# Substitutions in a helical minibinder against the trigger factor PPIase domain

The starting design was a 92-residue helical minibinder, seated by its first and fourth helices on the FKBP-type PPIase domain of Mesorhizobium japonicum trigger factor.

Target: GDRVSIDYVGKIDGEAFAGGAGTDQLLVLGSKEFIPGFEDQLIGTKAGDEKQVTVTFPENYQAAHLAGKEATFDVTVKEVSKPGEL

Starting design: SPDEEYTIFAFFAAPDEVESPAELRALIERGIRAMVRRRGRQVGASEREVERVYREALRELDRFSAEELFGDRRAVTRAMNRIKRRMYRLLQ

Backbone model:
Amino acid sequence: GDRVSIDYVGKIDGEAFAGGAGTDQLLVLGSKEFIPGFEDQLIGTKAGDEKQVTVTFPENYQAAHLAGKEATFDVTVKEVSKPGEL
Amino acid sequence: SPDEEYTIFAFFAAPDEVESPAELRALIERGIRAMVRRRGRQVGASEREVERVYREALRELDRFSAEELFGDRRAVTRAMNRIKRRMYRLLQ
């Protein structure tokens, strides 16, 4: 799948949480490296797009204070490249 | 969904939830291993190829000190971005 570079800010119940924000994060769409549902919501986006992504942390997530909780991520797509162009 | 996927994402996103540089390093290493093994399965790579790529990823990680990674979330992101790019070049 396409590769995207993103900035993001995660919130639970409207409040930003520690470790929930990042910049210049490389993400390969379809890799399934991120929380289920996260990557799918970025399919078809272009550089400059801003999108709110809603996911639920798995119940077995290692950060216990996040496990099972629903989060919204305000995502800015900074770059999109095709497979092999990294 | 595999437990390893969720582990990797948590560790890349939340380094301030770990208590020491050594603990963070171990967490990152587990995440890299899971990521490389997943990619290897996706492309049909042998276990030997997966192990070789993992060792190369650890060499890339060694370019960052444990203290630097522990103190700077952006350093973790930079390290993982470099490793991910390398992995995709080596496991086509």

From helix 1, binder F9 rested against target F34, I35 and Y61. Helix 4 followed the target strand spanning D24 to V28, with binder N81 and K84 hydrogen bonding to its backbone and K84 forming a salt bridge to target E33.

All structures and binding outcomes here were predicted from computed models, not measured. Each round was compared with the baseline, the best design up to that point, and its substitutions were discarded unless noted.

## Round 1: E5H, P15L and A66M

Binder E5 and A66, in loops, and P15, in helix 1, had no steady target contact. Replacing them brought a large predicted gain and a new baseline. H5 hydrogen bonded to target N60, while L15 and M66 made no steady contact, so any contribution from those two was probably indirect.

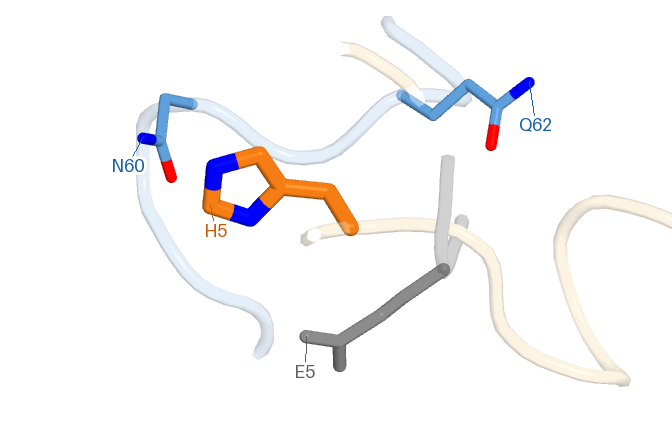
E5H near target N60 and Q62, with the old binder laid onto the new pose (old side chain gray, new orange, target blue). These views use one predicted model apiece and draw its polar contacts as dashes; some don't hold up in repeat predictions, and the text doesn't count them.

## Round 2: H5E

This reversion removed the histidine that lay against target N60. Predicted affinity rose, and the variant became the baseline. E5 only grazed target K32 and Q62, so contacts did not explain the gain. The earlier improvement presumably came from P15L, A66M or both, perhaps through the binder's own fold.

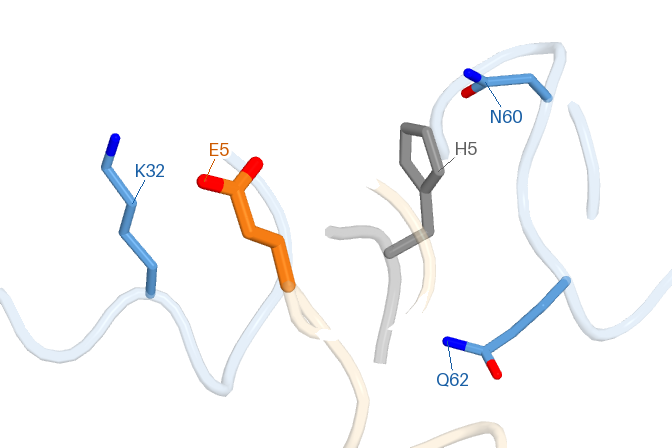
H5E with target K32, N60 and Q62.

## Round 3: K84Q

Binder K84 paired with target E33 and hydrogen bonded to the L26 backbone. Glutamine was predicted to destabilize the complex severely. Q84 still touched target L26 but made neither polar interaction, suggesting that the site needed lysine's reach and positive charge.

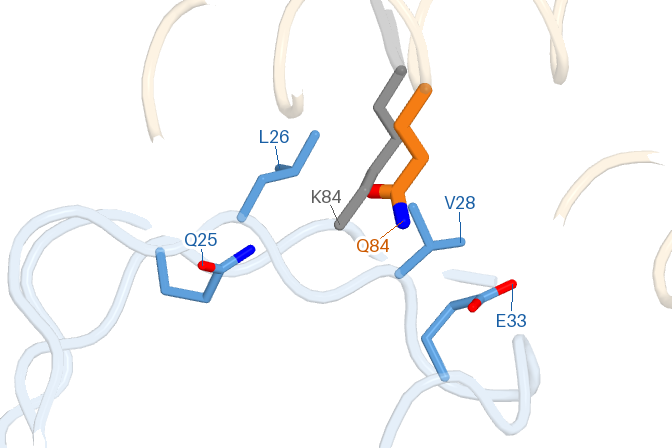
K84Q with target Q25, L26, V28 and E33.

## Round 4: Y6F

Binder Y6, in the N-terminal loop, lay across target K32, F34, I35 and P36, with backbone hydrogen bonds involving K32 and Y61. Without its hydroxyl, the modelled interaction got weaker. F6 touched only target Q62, and binder R38 lost its salt bridge to target E33. The cost may have reflected a wider rearrangement.

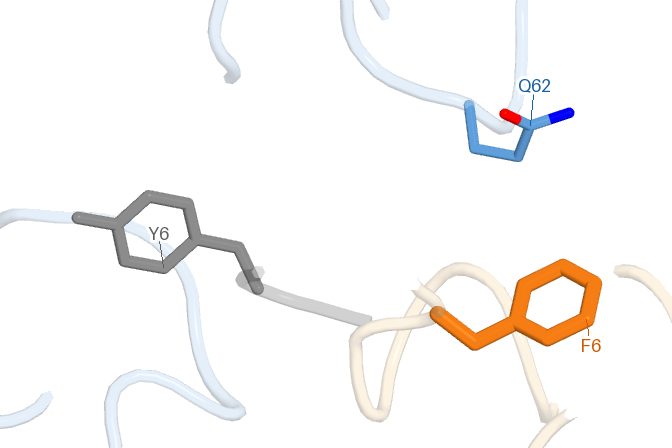
Y6F near target Q62, with the old binder laid onto the new pose.

## Round 5: A10D, D16E and K84Q

In helix 1, A10 sat against target Y61 and Q62, and D16 brushed A18 and G19; K84 held the salt bridge. The set gave a predicted loss. D10 hydrogen bonded to target Y61 and Q62, and E16 reached A18. The loss was milder than with K84Q alone, hinting that its companions partly compensated.

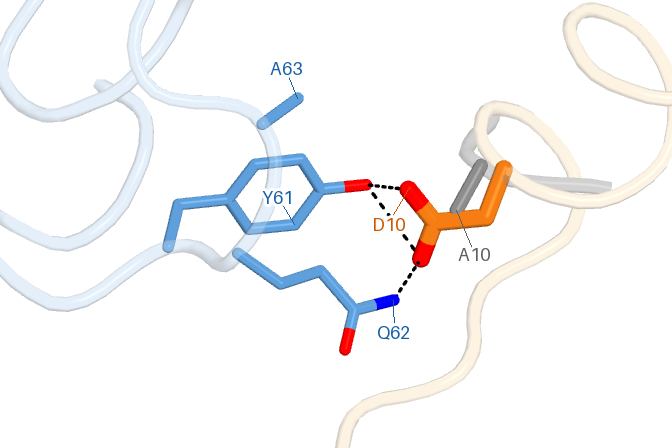
A10D with target Y61, Q62 and A63.

## Round 6: I8V, D16E and K84Q

Binder I8 contacted target Q25, E33 and F34 and shared a backbone hydrogen bond with E33. Shortening it, alongside the same changes to D16 and K84, was predicted to be deleterious. V8 preserved those contacts and E16 bonded to the target G19 backbone, leaving the missing lysine as the likeliest cause.

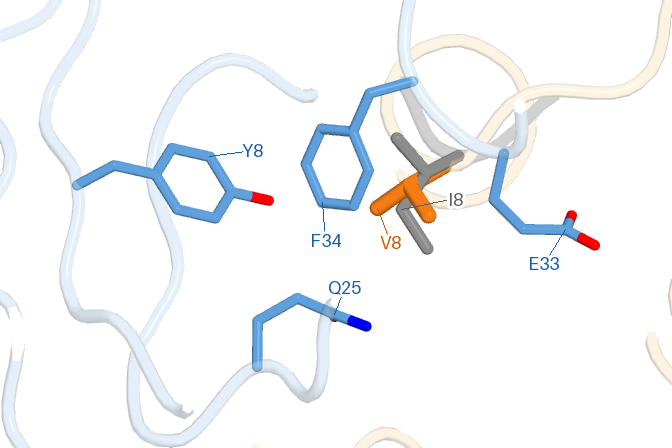
I8V with target Y8, Q25, E33 and F34.

## Round 7: A10Y, F12Q and A13F

Along helix 1, A10 met target Y61 and Q62, F12 met G19, and A13 met A18. Predicted affinity fell. Q12 still touched target G19 and F13 extended to A63 and H65, but Y10 no longer nestled against Y61. The new rings may have been too bulky, though no substitution was isolated.

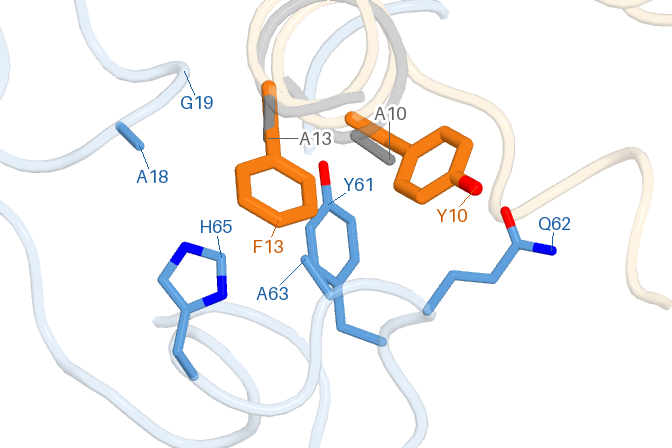
A10Y and A13F with target A18, G19, Y61, Q62, A63 and H65.

## Round 8: I8A, A13P and Y88I

Binder I8 leaned on target Q25, E33 and F34, A13 on A18, and Y88 on V28. The predicted loss was large, and the binder could not be placed reliably. Proline may have disrupted helix 1, while the smaller residues at 8 and 88 offered less hydrophobic surface.

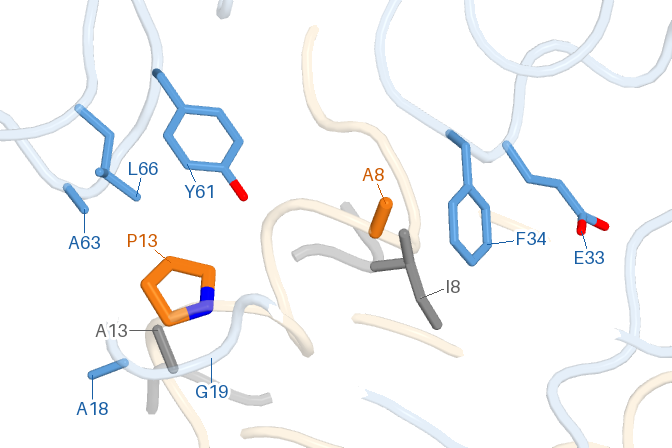
I8A and A13P with target A18, G19, E33, F34, Y61, A63 and L66.

## Round 9: A10R

Binder A10 fitted against target Y61 and Q62, its backbone bonded to Y61. Arginine was predicted to destabilize the complex. R10 gained a hydrogen bond to target Q62 but gave up the one to Y61. Like tyrosine, it may have been too large to sit well here.

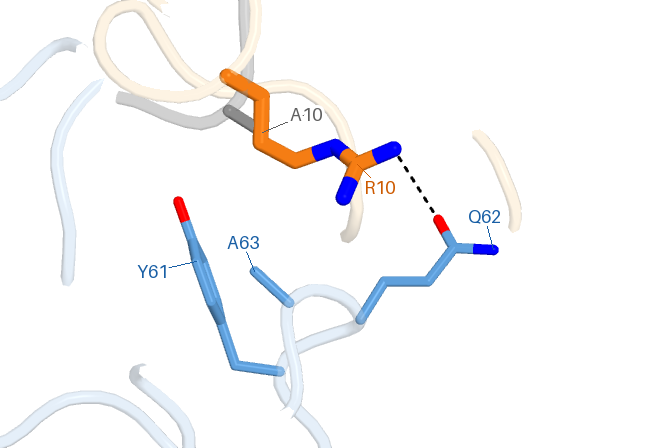
A10R with target Y61, Q62 and A63.

## Round 10: E5L, R52E and R74K

Binder E5 skimmed target K32 and Q62, R74 skimmed T23, and R52, in helix 3, had no steady partner. The modelled interaction weakened. L5 settled onto target P58 and N60, K74 onto T23, and E52 stayed clear. These added contacts offered no explanation for the decline.

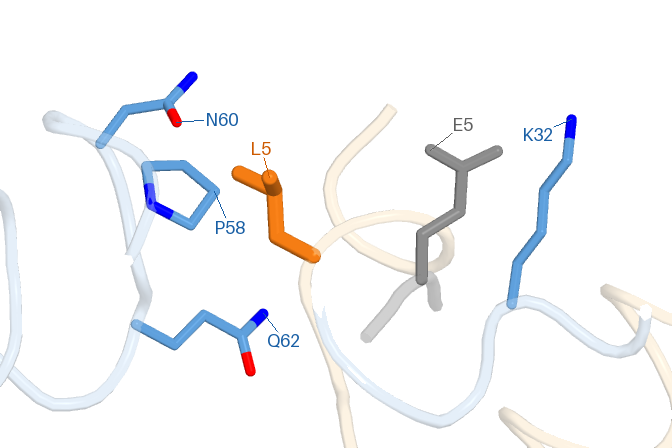
E5L with target K32, P58, N60 and Q62.

## Round 11: F12R, R73Y and N81F

Binder F12 touched target G19, while R73 hydrogen bonded to the target backbone at A21, and N81 at D24 and L26. Predicted affinity fell sharply, with no trustworthy pose. Phenylalanine cannot reproduce asparagine's bonds to a strand edge, a plausible cause, although the other substitutions could have contributed.

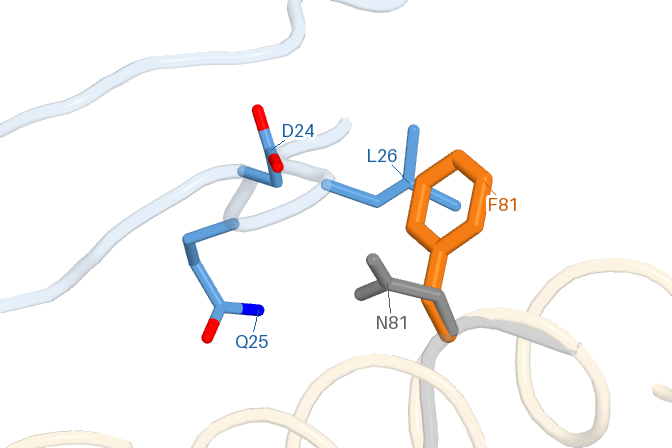
N81F with target D24, Q25 and L26, the variant laid onto the earlier design's pose.

## Round 12: M35V, R38Q and Y88F

In helix 2, M35 grazed target E33, and R38 formed a salt bridge with E33 and bonded to the S31 backbone. Binder Y88 covered target V28. The combination was predicted to be strongly deleterious. V35 and F88 kept their predecessors' contacts, but Q38 retained only target K32, making the lost arginine the leading suspect.

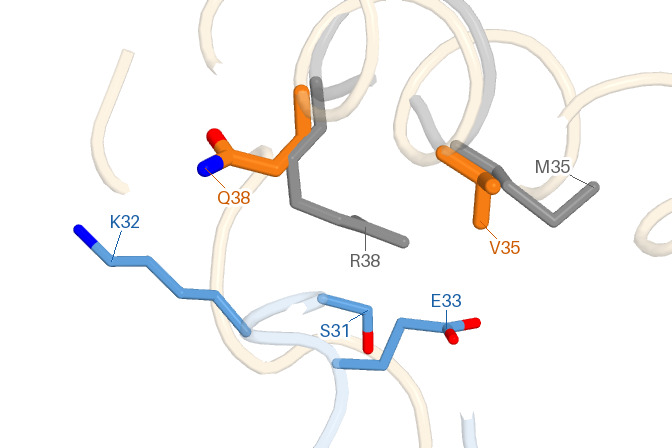
R38Q and M35V with target S31, K32 and E33.

## Round 13: Y6H, F9Y and R74H

Binder F9 filled a pocket of target Y8, F34, I35, F38, F57 and F73. Binder Y6 spanned the target's K32–P36 loop, and R74 brushed T23. The result was a predicted loss. Y9 lost target Y8 and F38, H6 lost K32 and F34, and H74 rested on T23. Either of the first two changes could have loosened the fit.

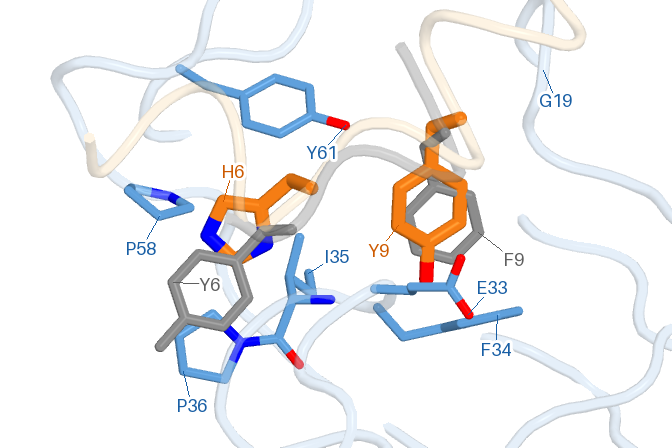
F9Y and Y6H with target G19, E33, F34, I35, P36, P58 and Y61.

## Round 14: I8V, A10D and D16E

Binder I8 lay on target Q25, E33 and F34, A10 on Y61 and Q62, and D16 near A18 and G19. Together, the substitutions were predicted to stabilize the complex, and all entered the baseline. V8 kept its backbone bond to target E33, D10 hydrogen bonded to Y61 and Q62, and E16 touched A18.

A short polar side chain plausibly suited position 10, though credit could not be divided. The contrast with rounds 5 and 6 reinforced the importance of K84. Binder Y6 lost its contacts with target K32 and F34, as in several weaker variants, so those appeared dispensable.

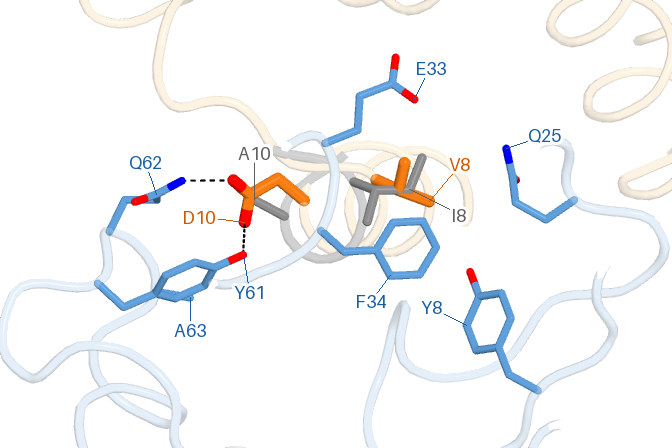
I8V and A10D with target Y8, Q25, E33, F34, Y61, Q62 and A63.

## Round 15: F9I, T77Y and K84Y

Binder F9 occupied the aromatic pocket, T77 skirted target T23 to Q25, and K84 paired with target E33. The modelled interaction got much weaker. I9 lost target Y8, F34, I35 and F38. Y77 and Y84 found backbone bonds to target A21 and V28, respectively, but these apparently could not offset an underfilled pocket and the lost salt bridge.

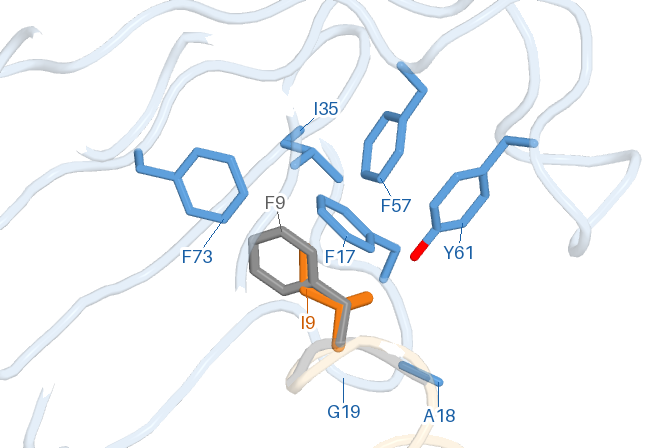
F9I with target F17, A18, G19, I35, F57, Y61 and F73.

## Round 16: F9M, F12W and R73D

Binder F9 sat in the pocket, F12 brushed target G19 and Q25, and R73 bonded to the target A21 backbone. The set was predicted to be neutral, and the baseline stood. M9 kept much of the pocket, including target F34 and F38, perhaps through its flexibility. W12 hydrogen bonded to target Q25, while D73 had no steady contact, so gains and losses may have cancelled.

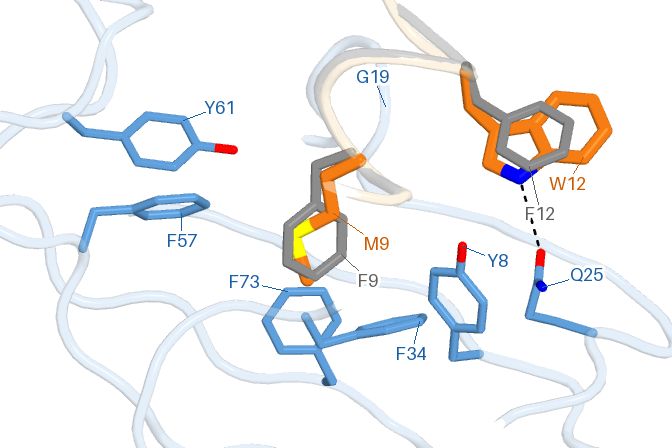
F9M and F12W with target Y8, G19, Q25, F34, F57, Y61 and F73.

## Round 17: F9Y, A13E and K84N

Besides F9 in the pocket and K84 at the salt bridge, this round replaced A13, which touched target A18. A large predicted loss followed. E13 bonded to target H65, but Y9 lost Y8 and F38, and N84 merely touched L26. Short, uncharged asparagine probably shared glutamine's shortcoming.

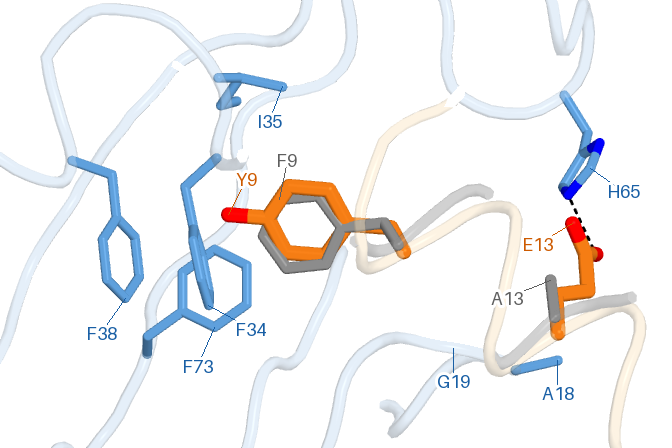
F9Y and A13E with target A18, G19, F34, I35, F38, H65 and F73.

## Round 18: F9I, M35W and Y88R

Binder F9 lined the pocket, M35 lay near target E33, and Y88 rested on target V28. Predicted affinity dropped. W35 bonded to target E33 and R88 stayed on V28, but I9 missed Y8, I35 and F38. Poor pocket filling may have contributed, as may binder K84 losing its bond to the target L26 backbone.

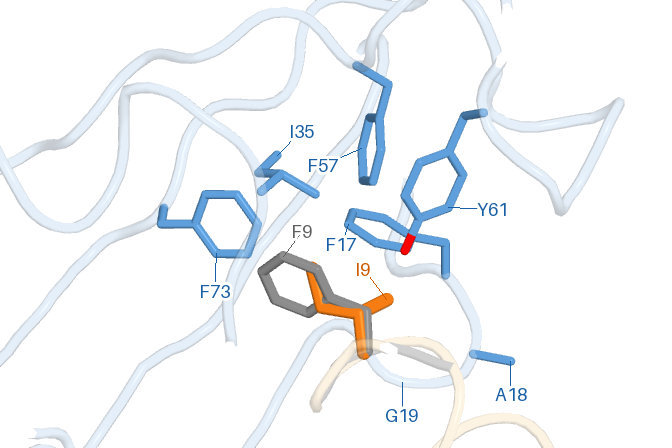
F9I with target F17, A18, G19, I35, F57, Y61 and F73.

## Round 19: F9Y

This substitution added only a hydroxyl to the ring that reached target Y8 and F38 in the pocket. It was predicted to be deleterious. Y9 again lost both contacts, suggesting that the largely nonpolar cavity accommodated a hydroxyl poorly.

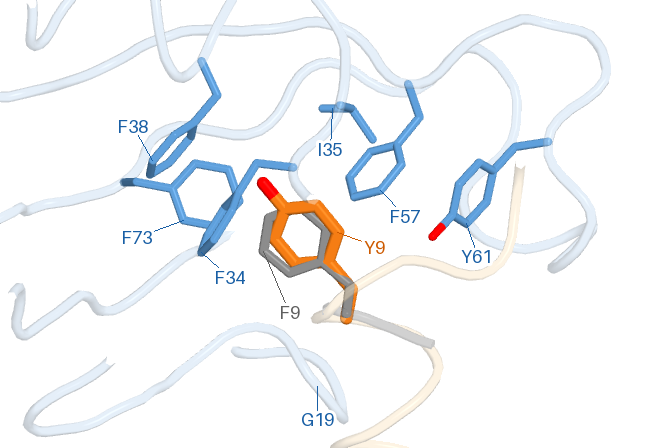
F9Y with target G19, F34, I35, F38, F57, Y61 and F73.

## The final design

The best design came from round 14 and carried I8V, A10D, P15L, D16E and A66M. Its interface was confidently modelled, with a large predicted gain over the start.

Final design: SPDEEYTVFDFFAALEEVESPAELRALIERGIRAMVRRRGRQVGASEREVERVYREALRELDRFSMEELFGDRRAVTRAMNRIKRRMYRLLQ

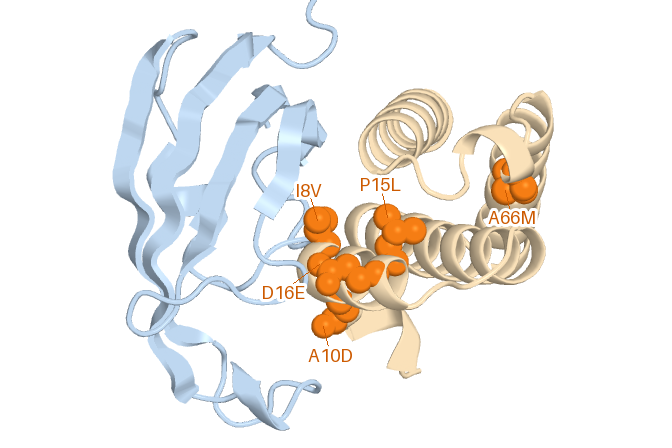
The final complex, with the target pale blue, the binder pale orange and side chains differing from the start as orange spheres.

## What this target wants from a binder

The predictions favored phenylalanine at binder position 9, filling the target's aromatic pocket, and lysine at 84, bridging target E33 and the L26 backbone. Methionine at 9 was tolerated in one combination. Evidence from combined substitutions also supported keeping asparagine at 81 for the strand edge and arginine at 38 beside target K32 and E33.

Around these anchors, the models preferred a branched hydrophobic residue at 8, alanine or aspartate at 10 against target Y61 and Q62, tyrosine at 6 and glutamate at 5. The pair L15 and M66 appeared helpful without steady target contact.

They disfavored tyrosine or isoleucine at 9, uncharged residues at 84, bulk at 10 and, less certainly, proline at 13. Extra peripheral contacts did not rescue predicted affinity in any variant lacking K84.